# Designing a minibinder for a plant F-box/LRR-repeat protein

The target is an F-box/LRR-repeat protein from flowering plants (Mesangiospermae), possibly a single domain of it. Its site comprises an exposed strand, nearby loops and several helix faces. The binder, a 72-residue miniprotein, lays its third strand along the target's strand and its first helix against a target helix.

Target sequence: MFSRSPHLKRLVMPAWNRITKVGICNAIQRWQALESLTMPTIGHPPYIMEEIARSCKNFTELKIMGSFDQQFASAILQFLPKLKVLSLRCSKVSMDALQCLLNSMEYLEVLNISHCLLLVVAANGRKQVVHELDSQILERASRLREFHYCQSRLCVACQRMVVDEGIMRWYRYEDWFWRRDEVRSLDLQDYGKLFDVGCERLTSVD

Starting binder: METIEALLDVFDLTEREKERIRRKVREALERHDPDEYILVVQISKNFSITFAREDDDLYIEVNGDGPDFDEE

Computed backbone of the complex, before any changes:
């Protein structure tokens, strides 16, 4: 019965541009039991991360799609140091941000970087695409309970990330990608029926 | 409905859009089998809200093209 006042534990937001900064922050203040947020592109990470830290003491899971740089990683380390699950699926990710996560997020258990455009700044100051994770990165990731990655030149999603320079058109075409990731990271059998397990597209319930 | 009101404030919605969502949720709750723990509320052709409940825990997924109910 959904008319009772159950505690909101997990929220999956749509890939829309009509989400207001003030509105989401005010809502987070009301959802003190919130453990998980899936939200496309967070343009100002410190304000949302700080509000979650203040209001949601049980918060453990963040799933985003967009740009993830060192500033974003630093905000997570500063405000959500006990975060257990981070998904950056289909994001533009700087290598220094990835290294920061692997080196500094002590409680991190699950990291998903599938289909990310990984970037490093070369000696000449230009950003270069990283096509392979080296063995040092993979070794550091081995401490995680789950590490999900895909950087195949044969993968359509990875090819699209390169062609689009890391700008997925999330709000129009790709919203089901992380619903599949949501189901697996929840590991809740009854809710898996709402989402297609083993496929990267979430099954809609009509 | 308290959670729905908080959710409505997240989006930049007109009062007409908010009232349509409220109406659809209310209608769905009236028809909902209280023994079922999953409720899908179809707001428009390309916009729905899924509620899933486990004991006292609530899970919400907002799906679709957004609140522009008359056109894209």
């Amino acid at each position: 019965m959904f008319s009772r006042s159950p505690h909101l534990k997990r929220l999956v937001m749509p890939a829309w541009n009509r989400i207001t900064k003030v509105g989401i922050c005010n809502a987070i203040q009301r959802w003190q039991a919130l453990e998980s947020l899936t939200m496309p592109t967070i343009g100002h990470p410190p304000y949302i991360m700080e509000e979650i830290a203040r209001s949601c003491k049980n918060f453990t899971e963040l799933k985003i799609m967009g740009s993830f740089d060192q500033q974003f990683a630093s905000a997570i380390l500063q405000f959500l140091p006990k975060l257990k699950v981070l998904s950056l699926r289909c994001s533009k990710v700087s290598m220094d941000a990835l290294q920061c996560l692997l080196n500094s997020m002590e409680y991190l258990e699950v990291l998903n970087i599938s289909h990310c455009l990984l970037l490093v700044v070369a000696a000449n100051g230009r950003k270069q695409v990283v096509h392979e994770l080296d063995s040092q990165i993979l070794e550091r990731a081995s401490r995680l309970r789950e590490f999900h990655y895909c950087q195949s030149r044969l993968c359509v999603a990875c090819q699209r990330m390169v062609v689009d320079e890391g700008i997925m058109r999330w709000y129009r075409y790709e919203d089901w990608f992380w619903r599949r990731d949501e189901v697996r990271s929840l590991d809740l059998q009854d809710y898996g029926k709402l989402f297609d397990v083993g496929c990267e597209r979430l099954t809609s319930v009509d | 409905m308290e959670t729905i009101e908080a959710l409505l404030d997240v989006f930049d919605l007109t009062e007409r859009e908010k009232e349509r969502i409220r109406r659809k949720v209310r209608e769905a709750l009236e028809r909902h089998d209280p023994d079922e723990y999953i409720l899908v509320v179809q707001i428009s052709k390309n916009f729905s809200i899924t509620f899933a409940r486990e004991d006292d825990d609530l899970y919400i997924e907002v799906n679709g093209d957004g609140p522009d109910f008359d056109e894209e």

Nothing here comes from experiment: every structure and every effect on binding is a prediction. All mutations are in the binder, and each variant is built from and compared with the working design, the best so far.

## 1. V10T and D65T

Problem: Is the V10T/D65T variant predicted to enhance binding?

Solution: Yes, and both mutations enter the working design. In the first helix, Thr10 trades valine's contact with target Ile19 for Gly23, staying against Ile24 and keeping the backbone pairing with Thr20. Loop residue Thr65 only grazes target Trp16 and Asp175. A like-charge encounter between binder Arg53 and target Arg4 disappears, but neither mutation can be credited individually.

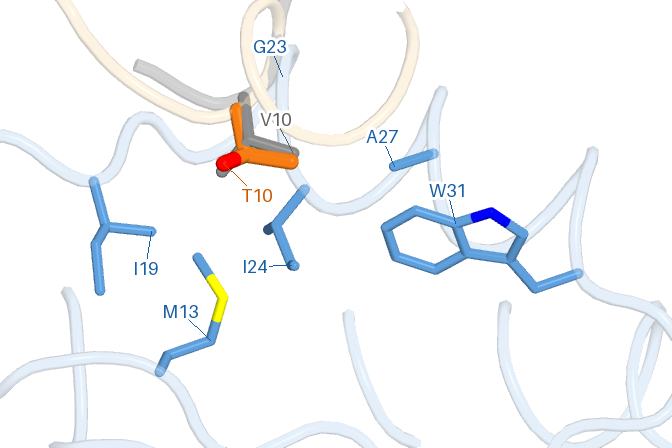
V10T near target Ile19, Gly23 and Ile24, with the old side chain gray, the new one orange and target residues blue. In every panel, a dashed line is a polar contact in that particular model; the text goes by what most predictions agree on, which may be fewer bonds.

## 2. N63S

Problem: Is modelled complex formation favoured or disfavoured by N63S?

Solution: Neither, so the working design stands. The shorter serine in the third strand leaves target Trp176 and merely brushes Trp16, while binder Asp9 loses its salt bridge to target Arg30. Neither lost interaction seems essential.

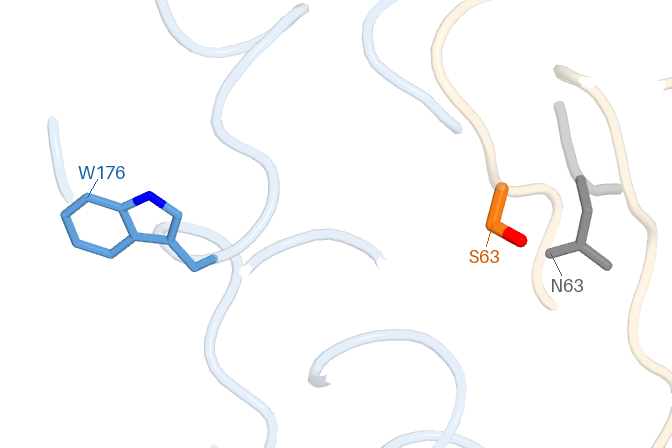
N63S beside target Trp176.

## 3. L13I, R53L, D56N and V62E

Problem: Is the L13I/R53L/D56N/V62E variant predicted to bind more strongly?

Solution: No, it appears to bind far more weakly and is dropped. No reliable complex emerges. Previously, binder Leu13 skimmed target Arg18, Arg53 contacted Met1, Phe2 and Pro6, and Asp56 paired backbones with His7. Binder Val62 paired with target Val12 and lay against Pro14. Burying glutamate's charge there could be costly, although any of the mutations may contribute.

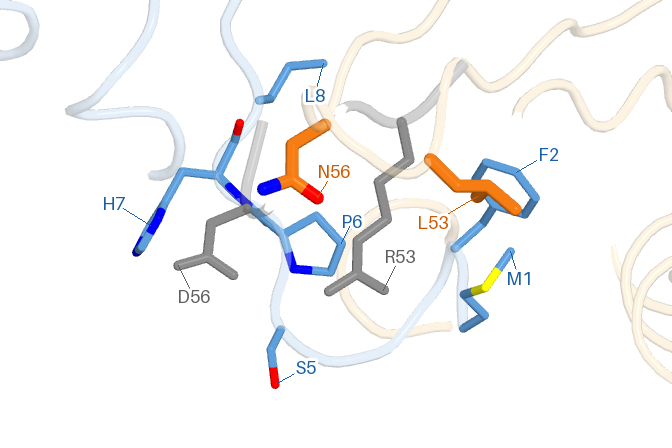
D56N and R53L, overlaid on the earlier pose, near target Met1, Phe2, Pro6 and His7.

## 4. V62N and P67Y

Problem: Does the V62N/P67Y variant enhance predicted binding?

Solution: No, it greatly reduces it and is set aside, with its placement uncertain. Asparagine replaces the strand-friendly valine beside target Pro14, and bulky tyrosine replaces a loop proline that touched target Trp16 and Arg18. Both polar replacements of binder Val62 accompany large losses, suggesting a nonpolar preference, though neither is tested alone.

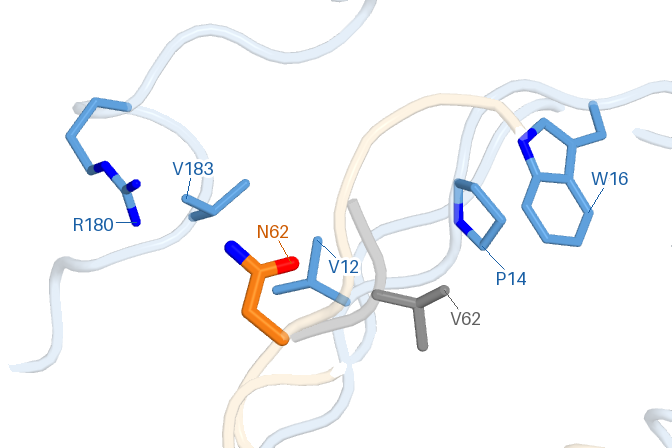
V62N, overlaid on the earlier pose, near target Val12, Pro14 and Trp16.

## 5. T10H and D57K

Problem: Do T10H and D57K favour or disfavour the computed complex?

Solution: They strongly disfavour it and are discarded. The model cannot place this binder convincingly. Histidine may be too large for the spot Thr10 occupies against target Gly23 and Ile24. D57K also removes the third strand's salt bridge to target Lys9, so the cause remains open.

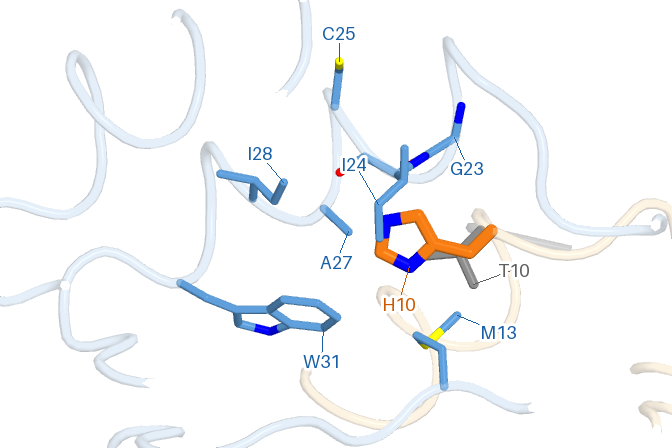
T10H, overlaid on the earlier pose, near target Gly23, Ile24 and Ala27.

## 6. G64L

Problem: Is the G64L variant expected to bind more strongly?

Solution: Yes, and it becomes the working design. Glycine, at the end of the third strand, hardly reaches target Pro14 and Trp16, whereas leucine rests against both rings. Covering this nonpolar surface probably outweighs the contacts lost between binder Phe11 and target Pro14, and between binder Pro67 and target Trp16.

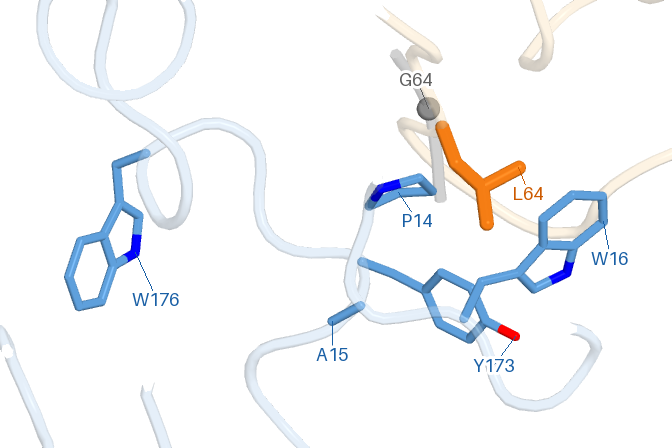
G64L beside target Pro14, Trp16 and Trp176.

## 7. H32A

Problem: Does H32A enhance binding in the model?

Solution: No, predicted binding is essentially unaltered, and histidine stays. This loop residue touches target Phe2, while alanine makes no lasting contact. Other binder residues also surround Phe2, which may make the histidine dispensable.

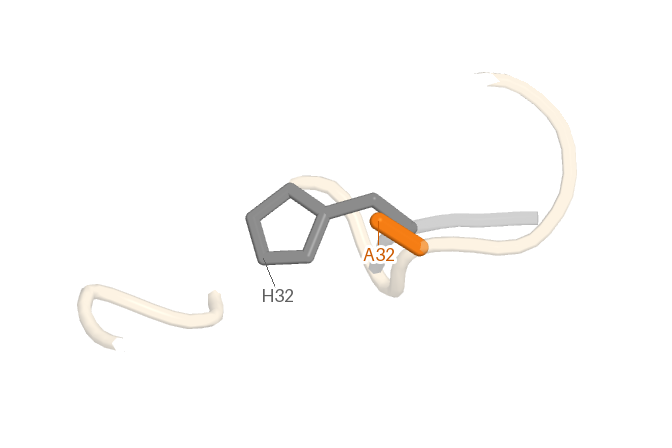
H32A, with the old binder overlaid on the new pose and no target residue near enough to draw.

## 8. F51Y and G66I

Problem: Is predicted complex formation favoured or disfavoured by F51Y with G66I?

Solution: Disfavoured, so neither is kept. In the second strand, Tyr51 still meets target Phe2, while loop residue Ile66 loses glycine's faint contact with target Tyr173. Binder Asp56 loses its backbone pairing with target His7, and binder Leu58 leaves target Pro6. The added hydroxyl or a stiffer loop might shift the fit, but their effects cannot be separated.

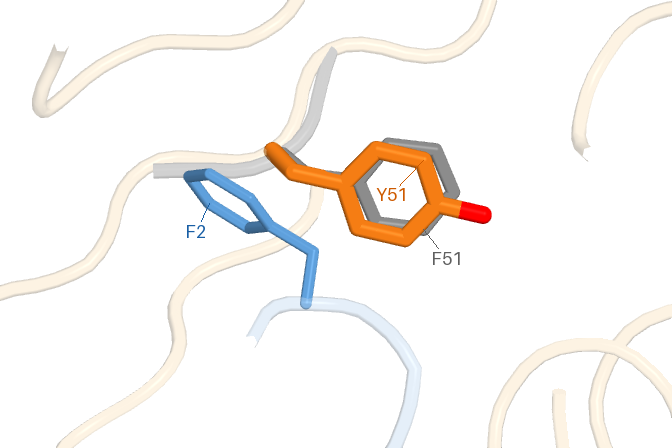
F51Y beside target Phe2, with the old binder overlaid on the new pose.

## 9. T10V

Problem: Is the T10V variant predicted to bind more strongly?

Solution: No, it appears comparable, and threonine remains. Valine preserves the contacts with target Gly23 and Ile24, reaches Met13 and adds a hydrogen bond from its backbone to Thr20. The two side chains have similar branched shapes, which seems to matter more than the hydroxyl.

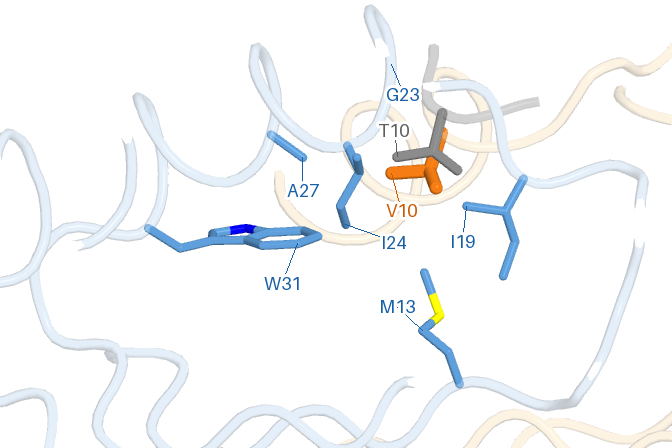
T10V near target Met13, Gly23 and Ile24.

## 10. L39F and D57R

Problem: Does the L39F/D57R variant enhance computed binding?

Solution: No, it is about level, and the working design stands. Phe39, in the first strand, loses leucine's contact with target Phe2. Arg57 puts a like charge near target Lys9 but forms a salt bridge with Glu35, perhaps compensating. Binder Glu61 also reaches target Arg179. A positive charge at 57 is thus tolerable here, which points suspicion toward T10H in variant 5.

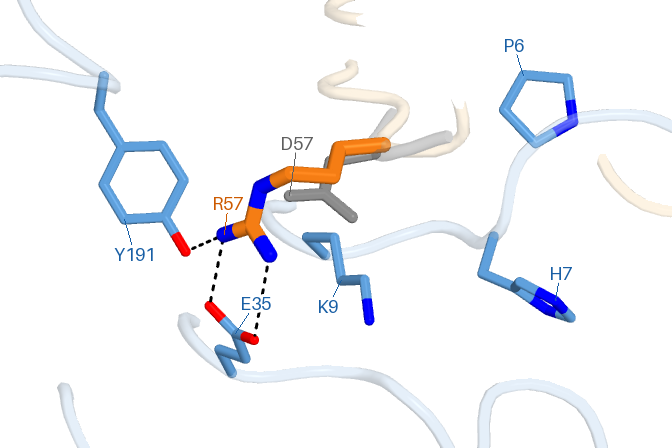
D57R near target Lys9 and Glu35, with the old binder overlaid on the new pose.

## 11. T10E, P34W, F51T and E61I

Problem: Is the modelled complex favoured or disfavoured by T10E, P34W, F51T and E61I together?

Solution: Heavily disfavoured, and the variant is dropped without a trustworthy binding arrangement. Glu10 brings charge to the spot by target Ile24, and Thr51 removes an aromatic partner of target Phe2. Binder Pro34 had only grazed target Met1, and Glu61 had touched Val12. The first two changes are plausible causes, but none is isolated.

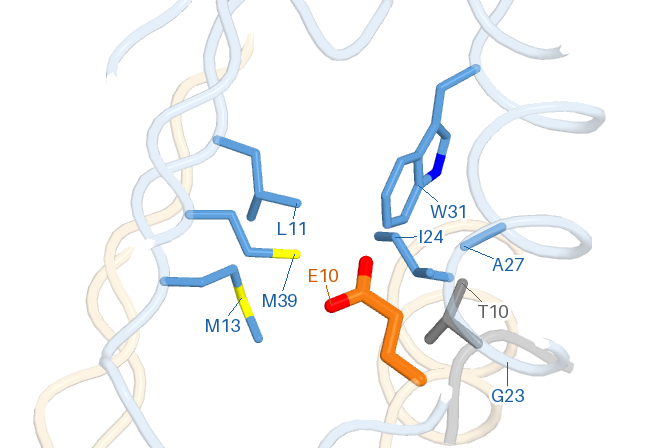
T10E near target Met13, Gly23, Ile24 and Trp31.

## 12. F11D and H32N

Problem: Is the F11D/H32N variant expected to bind more strongly?

Solution: No, it appears far weaker and is rejected, with no dependable model of the complex. Binder Phe11, just after the first helix, covered target Met13, Trp16 and Ile19, a greasy patch ill suited to aspartate. Binder His32 touched target Phe2 but tolerated alanine, making F11D the likelier cause.

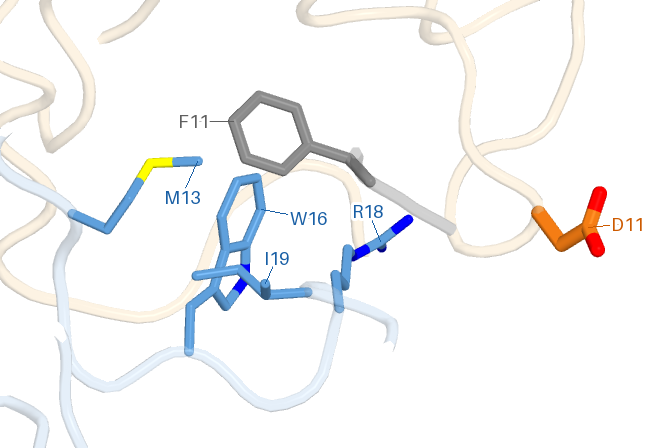
F11D, overlaid on the earlier pose, near target Met13, Trp16 and Ile19.

## 13. E61I

Problem: Does E61I enhance predicted binding?

Solution: Yes, and it joins the working design. Isoleucine keeps glutamate's contact with target Val12 and adds Tyr191, while the backbone of binder Val62 gains a hydrogen bond to target Arg179. A branched hydrocarbon probably suits both the strand and these neighbours better than a charge. Its presence in variant 11 shows how companion mutations can mask a gain.

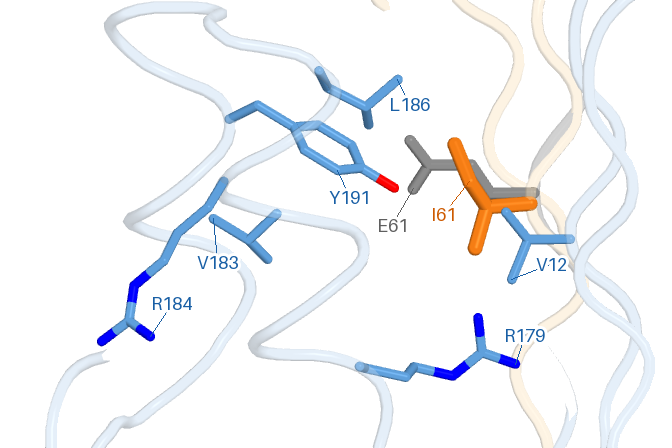
E61I near target Val12, Arg179 and Tyr191.

## 14. T10V, F47M, D57G and Y59L

Problem: Do T10V, F47M, D57G and Y59L favour or disfavour the computed complex?

Solution: Neither, and none is carried forward. Val10 again reaches target Met13, Met47 loosens contact with Trp16, and Gly57 forfeits the Lys9 salt bridge. Leu59 keeps target Arg10 and Leu186 but loses Lys9 and Leu188.

There may be compensation: binder Asp56 exchanges its pairing with target His7 for a Lys9 salt bridge, binder Leu58 pairs with target Arg10, and binder Asn63 meets target Arg179.

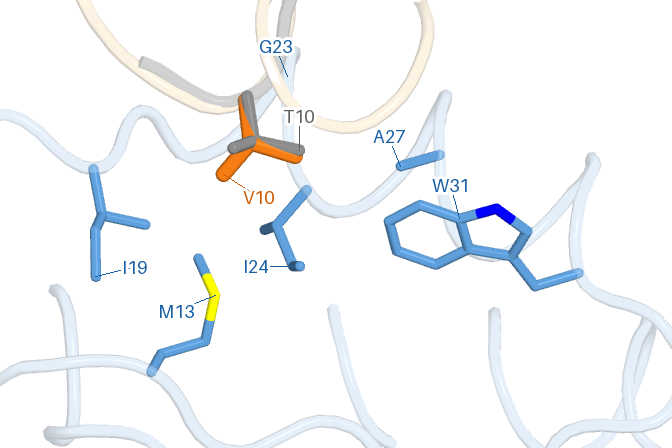
T10V among target Met13, Ile19, Gly23 and Ile24.

## 15. Y59M

Problem: Is the Y59M variant predicted to bind more strongly?

Solution: No, it appears comparable and is not adopted. In the third strand, flexible methionine keeps target Arg10 and Leu186 and swaps Lys9 and Leu188 for Tyr191. Binder Leu58 gains backbone pairing with target Arg10. The exchange looks even, suggesting that an aromatic ring is optional here.

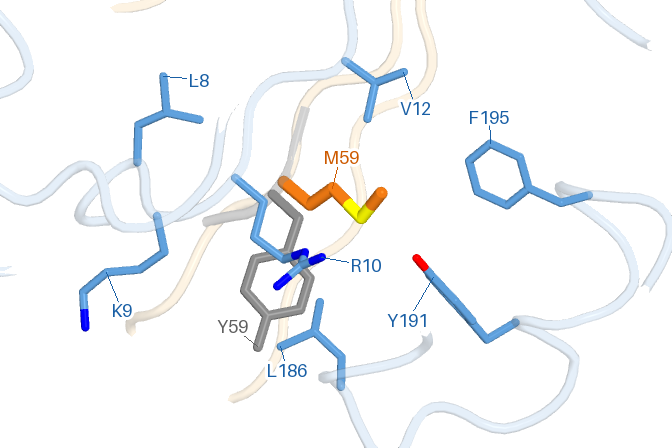
Y59M near target Lys9, Arg10, Leu186 and Tyr191.

## 16. E2P, L8I, D9E and Y59M

Problem: Does the E2P/L8I/D9E/Y59M variant enhance modelled binding?

Solution: Yes, and all four enter the working design. In the first helix, positions 2 and 8 make no sustained target contact before or after, and Glu9 skims target Thr20 and Gly23 instead of Gly23 and Arg30. Met59 contacts target Arg10 and Tyr191, giving up Lys9, Leu186 and Leu188.

Binder Thr3 gains target Leu8, and binder Thr10 and Asp12 engage target Thr20 further. Binder Ala6 and Phe11 lose target Arg30 and Ile19, respectively. Since Y59M alone is neutral, the helix mutations may help by reseating the helix, though direct contacts do not explain the gain.

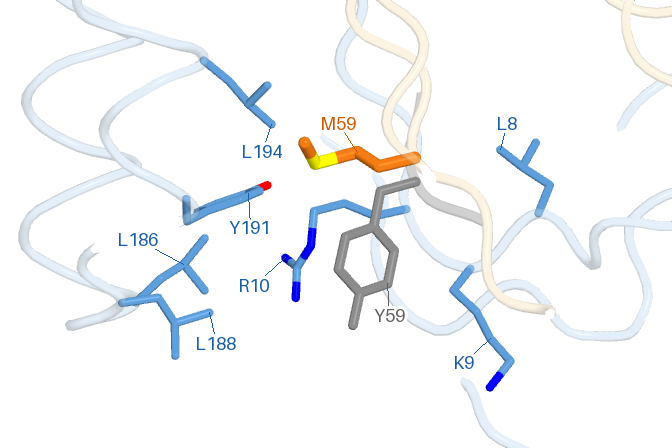
Y59M among target Arg10, Leu186, Leu188 and Tyr191.

## 17. T10V

Problem: In this new background, is predicted complex formation favoured or disfavoured by T10V?

Solution: Neither, so Thr10 stays. Valine makes the same contacts with target Thr20, Gly23 and Ile24. Binder Phe11 regains target Ile19 and binder Asp68 hydrogen-bonds to target Trp16, while binder Thr3 and Ala6 lose contacts with target Leu8, Trp31 and Ala27. The two side chains again look interchangeable.

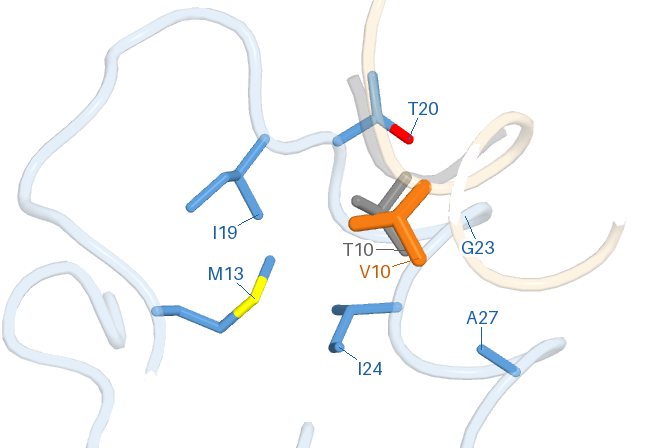
T10V near target Thr20, Gly23 and Ile24.

## 18. P67A

Problem: Is the P67A variant expected to bind more strongly?

Solution: No, it appears comparable, and proline is retained. By now this loop residue rests against target Tyr173, a contact alanine does not maintain. That peripheral interaction seems to contribute little.

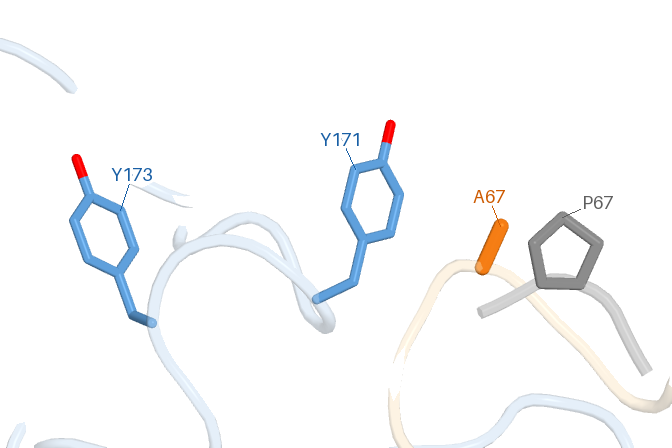
P67A near target Tyr171 and Tyr173.

## The best design

Variant 16 is the best overall, with a confidently modelled interface and far better predicted binding than the start. It carries E2P, L8I, D9E, V10T, Y59M, E61I, G64L and D65T.

Final binder: MPTIEALIETFDLTEREKERIRRKVREALERHDPDEYILVVQISKNFSITFAREDDDLMIIVNLTGPDFDEE

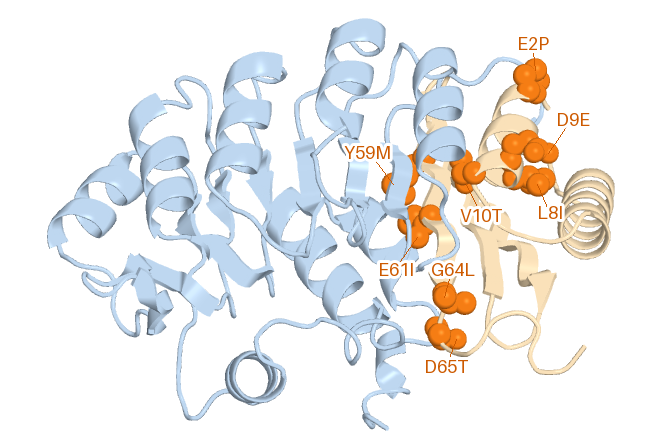
The final complex, with the target pale blue, the binder pale orange and side chains that differ from the start as orange spheres.

## What this target wants

The predictions favour a binder strand whose backbone, at Leu58, Ile60 and Val62, pairs with the target between His7 and Val12, and whose side chains are largely nonpolar. The clearest gains are isoleucine at 61, by target Val12, and leucine at 64, against target Pro14 and Trp16. On the helix side, they favour small, branched threonine or valine at binder position 10, facing target Gly23 and Ile24, followed by Phe11 against target Trp16.

Binder positions 32, 57, 59, 63 and 67 tolerate at least some substitutions. The predictions argue against bulk or charge at 10, charge at 11, polar residues at 62 and replacing Phe51 beside target Phe2, although each of these cautions rests on variants with several mutations.